Recognition of a MOSC domain-containing protein by a helical minibinder

The surface that the binder covered on its target, a MOSC domain-containing protein from an Acidimicrobiia bacterium, was built largely of loops. It included a tryptophan, a stretch rich in arginine and lysine, and an acidic helical segment beside a cysteine. All structures and outcomes described here came from computation, and none was measured in an experiment.

Target sequence: MAHVTGIHISEDTWPGRPHSVEEVEAIAGQGLVGDRKFGARRQISIVSTEELDEAAAKLGDAIPMGSTRRQITISEGRFTREPGSAIRLGDVVVEVAGDCSPCDEMEESVGPGARAALVQLGGVVGAIVEGGVIRVGDPVEFE

Starting binder, 83 residues: MSERERMRARNRRLRRRSLRLVDELERKGKISSELARRLRAKAERISRRFEEAYEAGEEIEYKAALMHAEDFLDDLERELAKP

A model of the two together, with the target as the first chain:
């Protein structure tokens, strides 16, 4: 069964360096409390270790948790990137909005070639439709 | 106009708007001139990525670049709105 393996937040937009936390409050319609994306249109980002392992194989190098600049890391699962599907993180419900595209900051964080390796493997973004606290270890369900 | 052509037009508008917001952030002293230079370069890189994928017919890639452009603009808008 999938579970939350890591939570990473950044307080500042630039340079936006993430650090790990054991829990974070999610506010429906807003985002994760204390994170630079709070209030953004793309409220939460989620990446899967299963997809990251595939990307790491393509890259020929490790992709450390937290280097992806995604807020929530889950242990397993492959995302559908079509809008409208849901992911439950403990009591929190996220409606998927789409793919979380790799960017220059991700490549700077992970290393050369990471952007290409993470195409369609770098997770999803979504909106929080039911809020609560997300904790490392929480069960994850794809709905 | 086709959906593909609408996306190209949107990419161009997002680039222009992002550059204007970076200029505004710099003018108001909310970012340094060095950061402003880096952010202008980022706006140009995102737009170039879109155009290259668009010319190559790589729909997943240019849609991804468009989403990145929208996310970048959202960051700029939120930073500009801060007191």
């Amino acid at each position: 069964m999938a579970h939350v393996t890591g939570i990473h937040i950044s307080e500042d937009t630039w340079p936006g360096r993430p650090h790990s936390v054991e829990e974070v409050e999610a506010i429906a319609g807003q985002g994760l409390v204390g994170d630079r994306k709070f209030g953004a249109r793309r409220q939460i980002s989620i990446v899967s270790t299963e997809e990251l392992d595939e990307a790491a194989a393509k890259l020929g190098d490790a992709i450390p948790m937290g280097s992806t600049r995604r807020q929530i890391t889950i242990s397993e699962g492959r995302f559908t990137r079509e809008p409208g599907s849901a992911i439950r993180l403990g009591d929190v419900v996220v409606e998927v909005a789409g793919d979380c595209s790799p960017c220059d900051e991700m490549e700077e964080s992970v290393g050369p070639g990471a952007r290409a390796a993470l195409v369609q493997l770098g997770g999803v973004v979504g909106a929080i439709v039911e809020g609560g606290v997300i904790r490392v270890g929480d069960p994850v369900e794809f709905e | 106009m086709s959906e593909r052509e609408r996306m190209r037009a949107r990419n161009r508008r997002l680039r222009r708007r992002s550059l204007r917001l970076v200029d505004e952030l710099e003018r108001k002293g909310k970012i340094s001139s060095e950061l402003a230079r880096r952010l202008r370069a980022k706006a140009e890189r995102i737009s170039r990525r879109f155009e290259e994928a668009y010319e190559a017919g790589e729909e997943i890639e240019y849609k991804a670049a468009l989403m990145h452009a929208e996310d970048f603009l959202d960051d700029l808008e939120r930073e500009l709105a801060k007191p």

At the outset, the binder's second helix faced the target's Asp104 and Glu105, its third helix ran along the basic loop, and its leucines gathered around target Trp14. Below, residues belong to the binder unless assigned to the target.

The first mutant had tryptophan in place of Ala65, a third-helix residue with no consistent contact. Bearing this mutation, the binder was predicted to bind more strongly, and it became the running best. The indole lay against target Cys103 and Arg115, probably filling space that a methyl group could not reach, while Arg49 and Glu61 gained salt bridges to target Asp104 and Arg115, respectively.

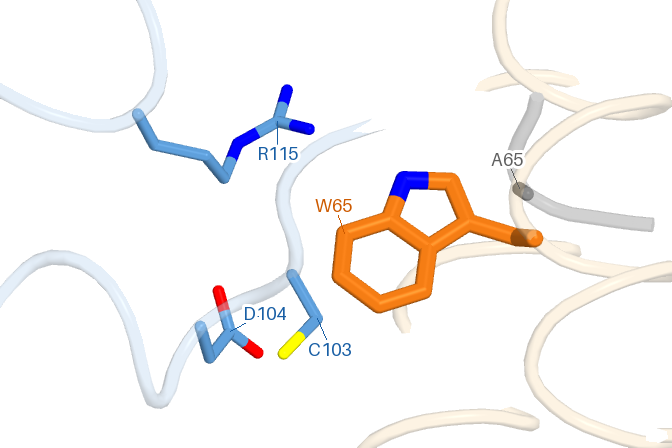
Tryptophan in place of Ala65 near target Cys103, Asp104 and Arg115, with the old side chain gray, the new one orange and target residues blue. These views use one predicted model apiece and draw its polar contacts as dashes; the description keeps to bonds found in a majority of the models.

The next mutant combined alanine in place of Arg45, aspartate in place of Arg49 and tyrosine in place of Ile60. Both arginines had paired with target Asp104, whereas Ile60 had no regular partner. According to the model, the combination likely diminished binding. Tyr60 reached target Asp99, Val119 and Gln120, and Asp49 paired with target Arg115. However, target Asp104 had exchanged its salt bridges for a neighboring negative charge, a plausible cost, although no mutation was isolated.

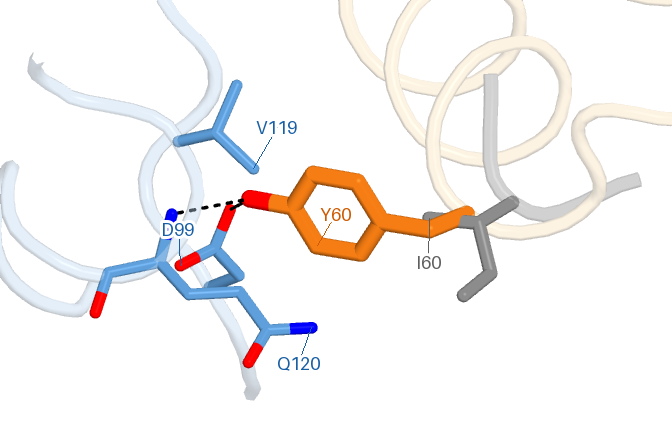
Tyrosine in place of Ile60, with target Asp99, Val119 and Gln120.

Tyrosine was then tried in place of His68, which had touched target Cys103 and hydrogen-bonded to target Ser101 and the Pro102 backbone. The change was predicted to hurt binding. The phenol bonded instead to the target's Asp104 backbone and Glu105, and Trp65 lost contact with target Cys103, suggesting that the larger ring disturbed its neighbor's fit.

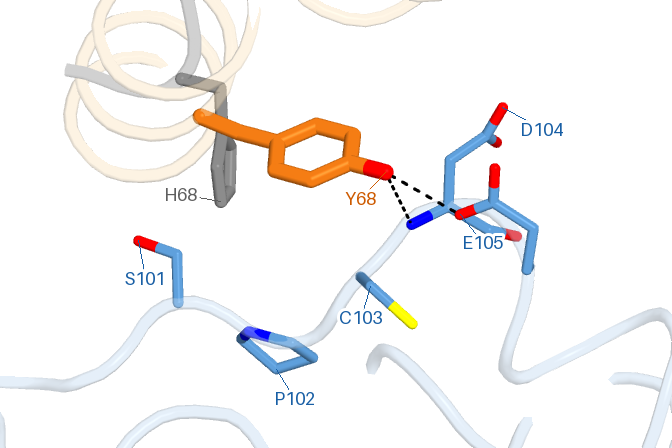
Tyrosine in place of His68, with target Ser101 through Glu105.

Another mutant carried glutamine in place of Ala64 and glutamate in place of both Asp71 and Arg78. Ala64 had grazed target Ser101, Asp71 had paired with target Lys37 and Arg42, and Arg78 had bonded to the backbone of target Arg36. Against the running best, predicted affinity fell sharply. The binder could not be placed reliably, so contacts offered no explanation.

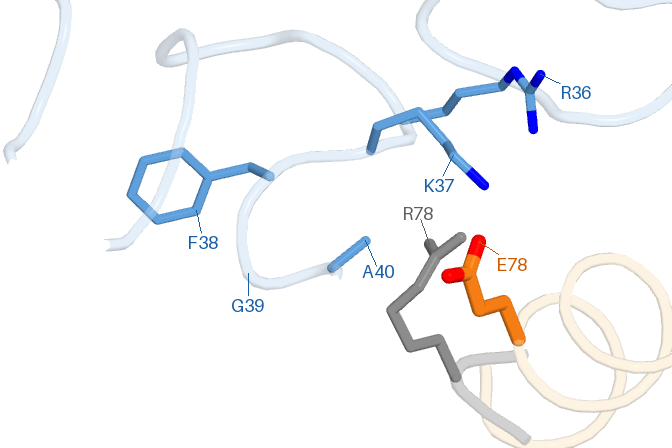
Glutamate in place of Arg78, with target Arg36 through Ala40.

Tyrosine was put in place of Arg49, which had paired with target Asp104 but lay near the like charge of target Arg115. Modelled engagement improved, and Tyr49 joined Trp65 in the running best. The tyrosine hydrogen-bonded to target Asp104 and rested against target Arg115, apparently preserving a polar link while replacing repulsion with packing. Ile60 also settled against target Arg81 and Gln120.

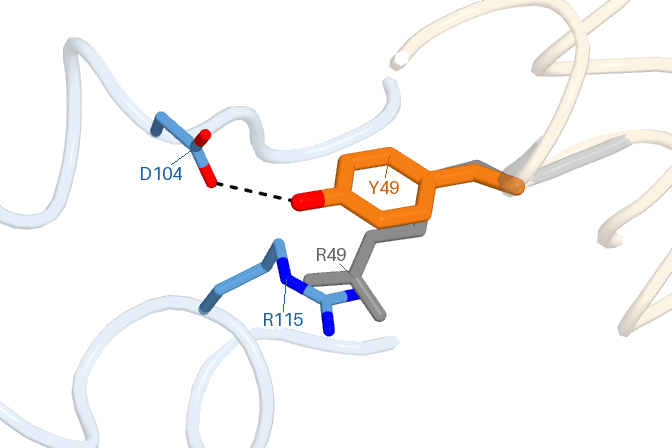
Tyrosine in place of Arg49, with target Asp104 and Arg115 and the earlier binder superposed on the new pose.

Next came lysine in place of Ala64, which now sat against target Asp99. This mutation was expected to weaken the complex greatly. Lys64 only brushed target Ser101 and formed no salt bridge, while Tyr49 lost target Arg115 and Ile60 lost target Arg81. There was probably too little room for a long side chain, even one of complementary charge.

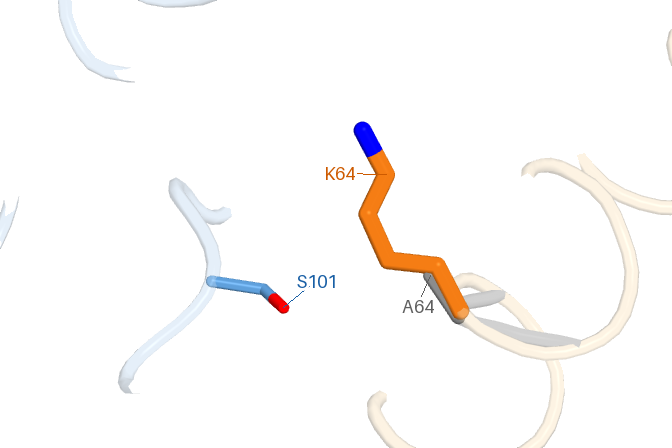
Lysine in place of Ala64, with target Ser101 and the earlier binder superposed on the new pose.

Serine was tried in place of Glu79, which had hydrogen-bonded to target Thr13 and touched target Trp14. With this mutation, the binder was predicted to bind about as strongly, and the running best stood. Ser79 retained only the tryptophan contact, so the hydrogen bond appeared dispensable.

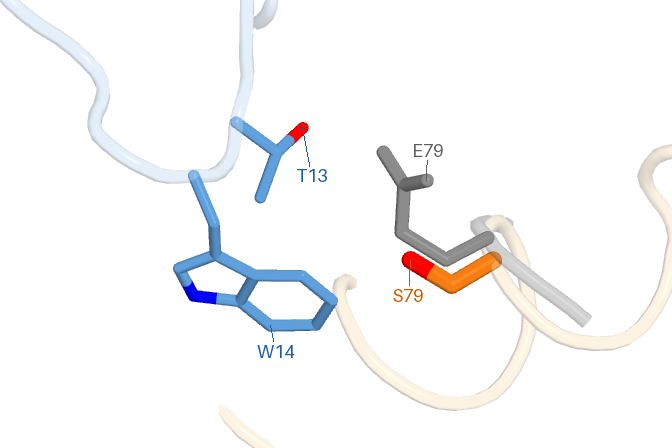
Serine in place of Glu79, with target Thr13 and Trp14.

The following mutant had aspartate in place of Leu39, a second-helix residue lying against target Trp14. The model indicated that this likely diminished binding. Asp39 still touched the indole and even hydrogen-bonded to it, but Asp75 and Glu79 lost target Thr13. A carboxylate is costly to remove from water and probably made a poorer cover for the ring than leucine.

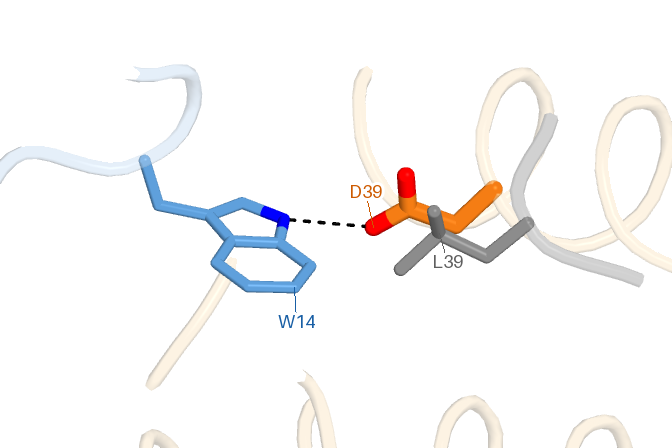
Aspartate in place of Leu39, with target Trp14.

Glutamine in place of Leu25, leucine in place of Ile60 and threonine in place of Ala64 came together. Leu25 had skimmed target Trp14, Ile60 had met target Arg81 and Gln120, and Ala64 had met target Asp99. The set was predicted to hurt binding severely. Gln25 had no lasting contact, and Leu60 and Thr64 made only glancing ones. Crowding at position 64 would agree with the lysine result, but the other mutations may have contributed.

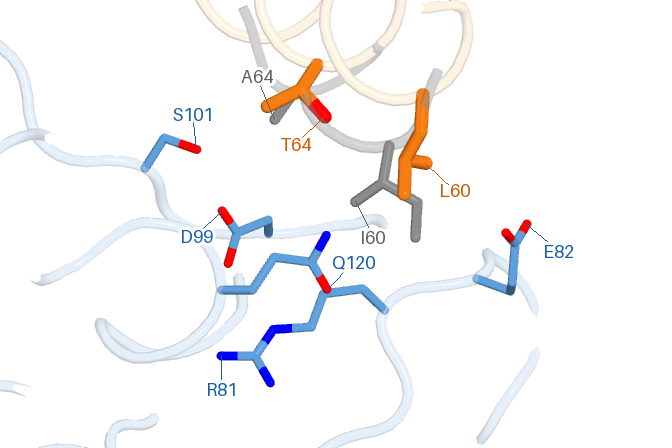
Leucine in place of Ile60 and threonine in place of Ala64, with target Arg81, Glu82, Asp99, Ser101 and Gln120.

Another combination put alanine in place of Lys42, lysine in place of Glu70 and methionine in place of Arg78. Lys42 had paired with target Glu105, Glu70 had touched target Arg41, and Arg78 had bonded to the backbone of target Arg36 and Phe38. Computed affinity dropped below the running best. That salt bridge and those backbone bonds disappeared, and Lys70 set a positive side chain against target Arg41. Any of these might have mattered.

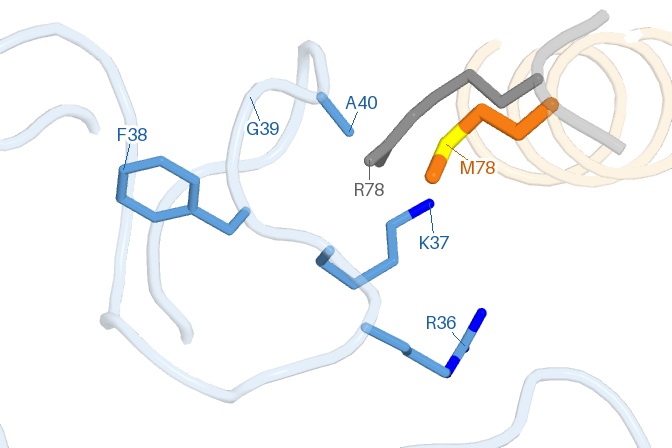
Methionine in place of Arg78 within the combined mutant, with target Arg36 through Ala40.

Valine alone was then put in place of Arg78, which had leaned on target Ala40 besides making its backbone bonds. Modelled engagement was reduced. Val78 found no stable contact, and Asp74 lost its hydrogen bond to the backbone of target Arg41. A short, beta-branched residue, poorly suited to helices, may have loosened this end of the interface.

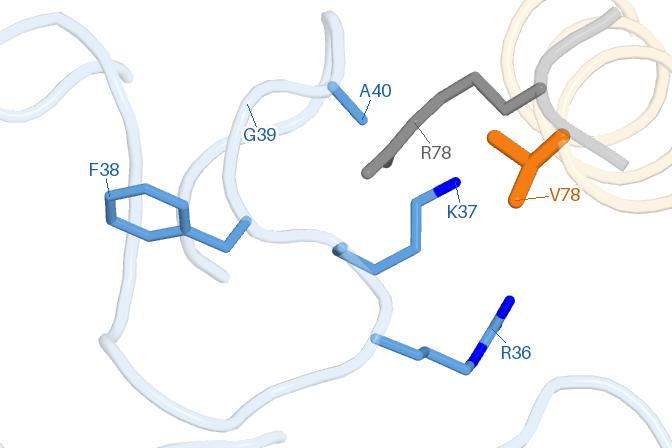
Valine in place of Arg78, with target Arg36 through Ala40.

Methionine in place of the same Arg78 was also tried alone. It was expected to leave the complex about as stable and was not retained. Met78 merely grazed target Arg36, but Asp74 kept its backbone bond and gained a salt bridge to target Arg41. Arginine's own hydrogen bonds therefore seemed replaceable, and the earlier combined mutant's deficit probably involved position 42 or 70.

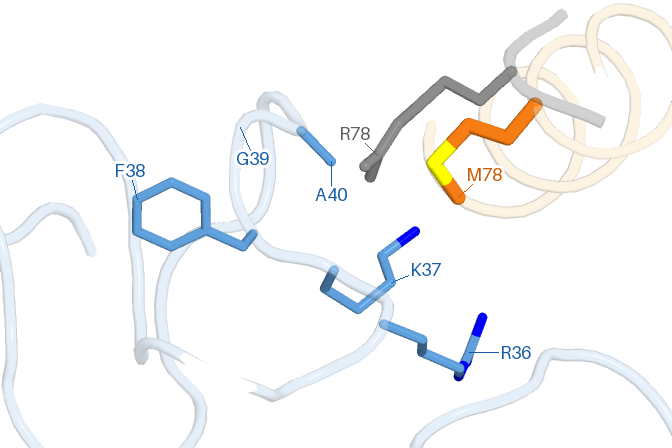
Methionine alone in place of Arg78, with target Arg36 through Ala40.

The next mutant had histidine in place of Arg10, glutamate in place of Arg48 and glycine in place of Ala64. Arg10 had lain near the like charge of target Arg41, Arg48 had no regular partner, and Ala64 had abutted target Asp99. This binder was predicted to bind more strongly, and all three mutations entered the running best. Gly64 made a backbone hydrogen bond to target Ser101, Ile60 reached target Asp99, and Glu61 bonded to target Gln120. His10 and Glu48 had no persistent contacts. Losing the methyl group plausibly let the helix approach more closely, although reduced charge repulsion could also have helped.

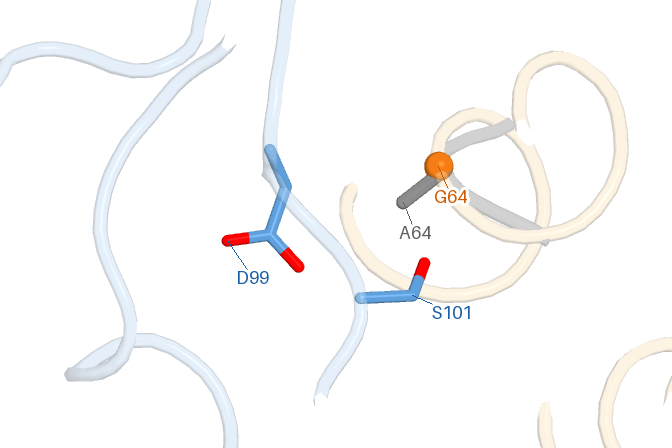
Glycine in place of Ala64, with target Asp99 and Ser101.

Histidine was tried in place of Arg45, a salt-bridge partner of target Asp104. By the model's account, this likely had little effect on binding, and arginine stayed. His45 touched and hydrogen-bonded to the same aspartate, apparently an adequate exchange.

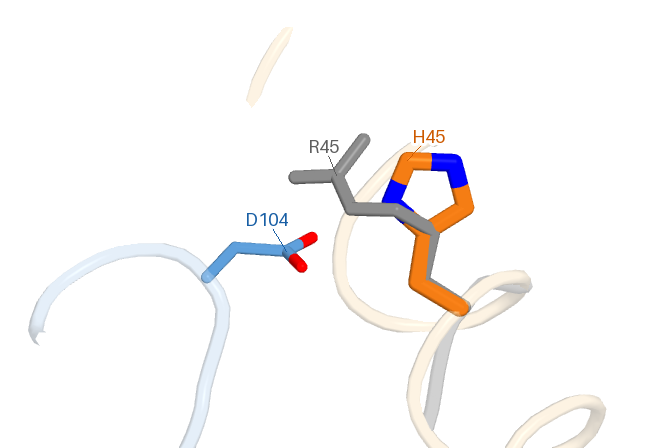
Histidine in place of Arg45, with target Asp104.

Phenylalanine was put in place of Met67, which had lain across the target's strand residues Ala97, Gly98 and Val125. The change was predicted to be neutral and was not kept. The ring met target Val125 and Arg42, seemingly trading one packing surface for another.

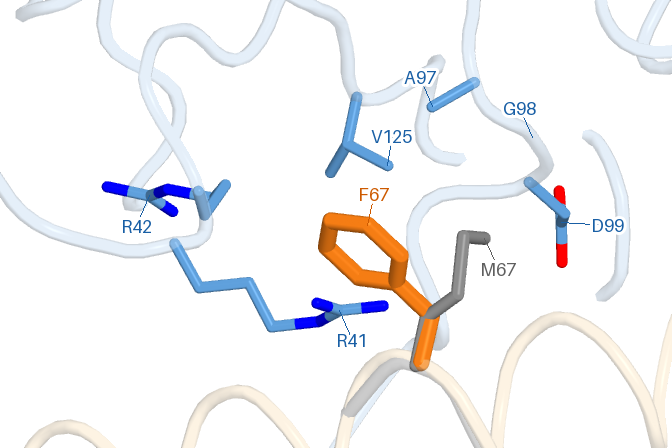
Phenylalanine in place of Met67, with target Arg42, Ala97, Gly98 and Val125.

Isoleucine in place of Met67 altered the same strand-facing position. Computed affinity stayed near that of the running best, which kept methionine. Ile67 touched only target Val125, suggesting that the other strand contacts added little.

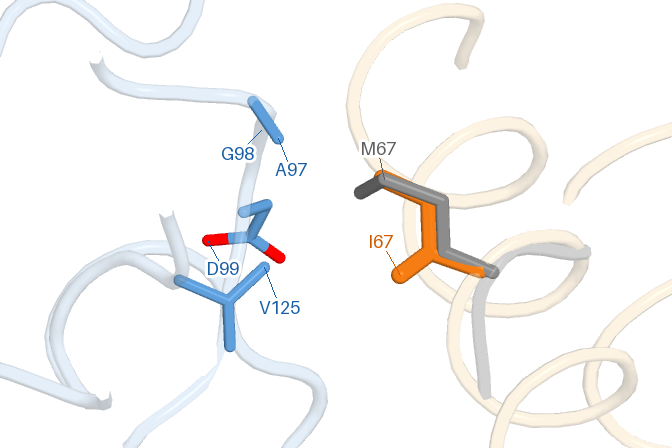
Isoleucine in place of Met67, with target Ala97, Gly98, Asp99 and Val125.

Lysine was then tried in place of Arg45, still paired with target Asp104. Modelled engagement was comparable, and the running best stood. Lys45 scarcely reached the aspartate, so this salt bridge appeared unnecessary, perhaps because Tyr49 also engaged that residue.

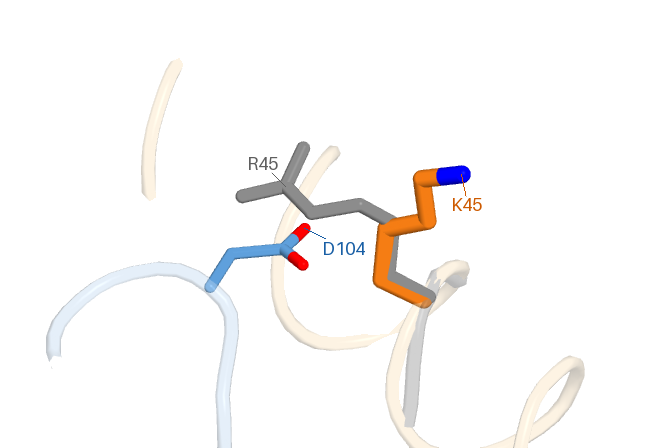
Lysine in place of Arg45, with target Asp104.

A further mutant combined valine in place of Ile31, glutamine in place of Arg38 and glutamate in place of Asp75. Ile31 had brushed target Trp14, Arg38 had brushed target Glu108, and Asp75 had paired with target Arg36 and Lys37. The set was expected to leave binding essentially unchanged and was not adopted. Val31 and Glu75 both met target Trp14, Gln38 had no partner, and Glu75 kept the bridge to target Arg36 but lost target Lys37. Gains and losses may have cancelled.

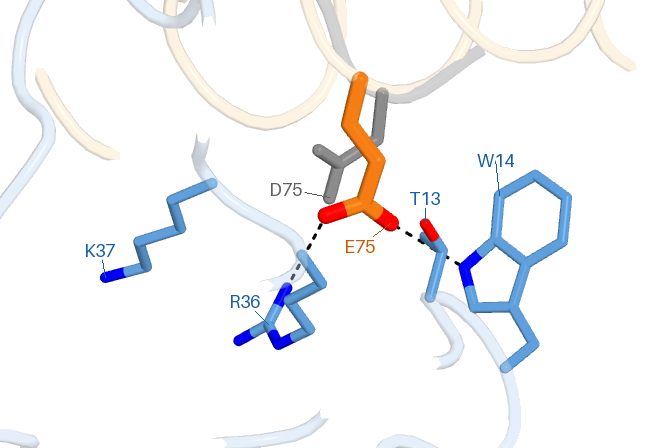
Glutamate in place of Asp75, with target Thr13, Trp14, Arg36 and Lys37.

Tyrosine was put in place of Met67, over the target's strands. So modified, the binder was predicted to bind with similar strength, and methionine remained. Tyr67 lay against target Arg42, Ala97 and Val125. Every residue tried here reached that valine, which may explain the tolerance.

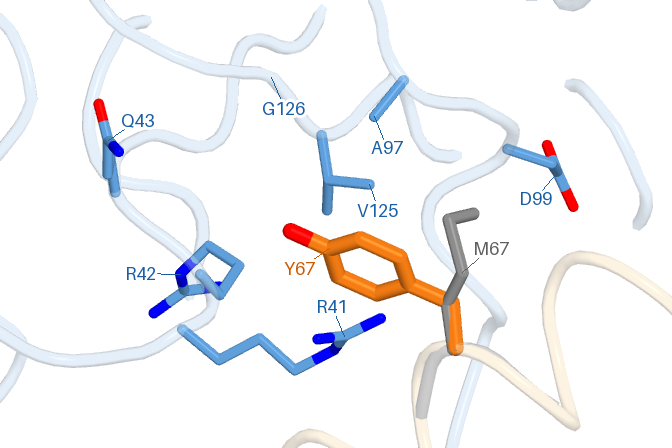
Tyrosine in place of Met67, with target Arg42, Ala97, Val125 and their neighbors.

The best design overall carried His10, Glu48, Tyr49, Gly64 and Trp65. It was predicted to bind far better than the starting binder, and its interface was modelled with confidence.

Final binder: MSERERMRAHNRRLRRRSLRLVDELERKGKISSELARRLRAKAERISEYFEEAYEAGEEIEYKGWLMHAEDFLDDLERELAKP

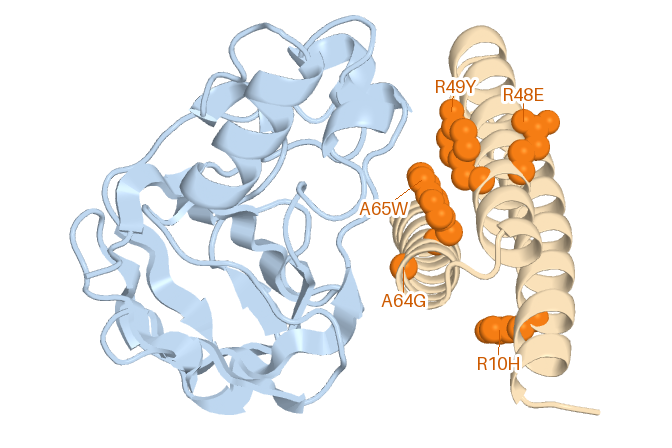
The whole final complex, with the target pale blue, the binder pale orange and side chains that differ from the start as orange spheres.

The predictions favored a third helix lying close against the target's Asp99 to Cys103 segment, with tryptophan at position 65, histidine over tyrosine at 68 and very little bulk at 64. Glycine at 64 was tested only alongside other mutations, but every mutant with a residue larger than alanine there fared far worse. At 49 they favored tyrosine, an uncharged, hydrogen-bonding ring between target Asp104 and Arg115. At 39 they favored hydrophobic leucine over aspartate against target Trp14.

The favored design also kept Ile60 for packing, Lys42 opposite target Glu105, and acidic residues at 70, 71, 74 and 75 along the basic loop, though none of these was tested alone. Position 45 accepted arginine, histidine or lysine, 67 accepted several bulky side chains, 78 accepted arginine or methionine, and 79 accepted serine. The predictions argued against crowding position 64, placing valine at 78, and giving up the nonpolar cover at 39 for a hydrogen bond.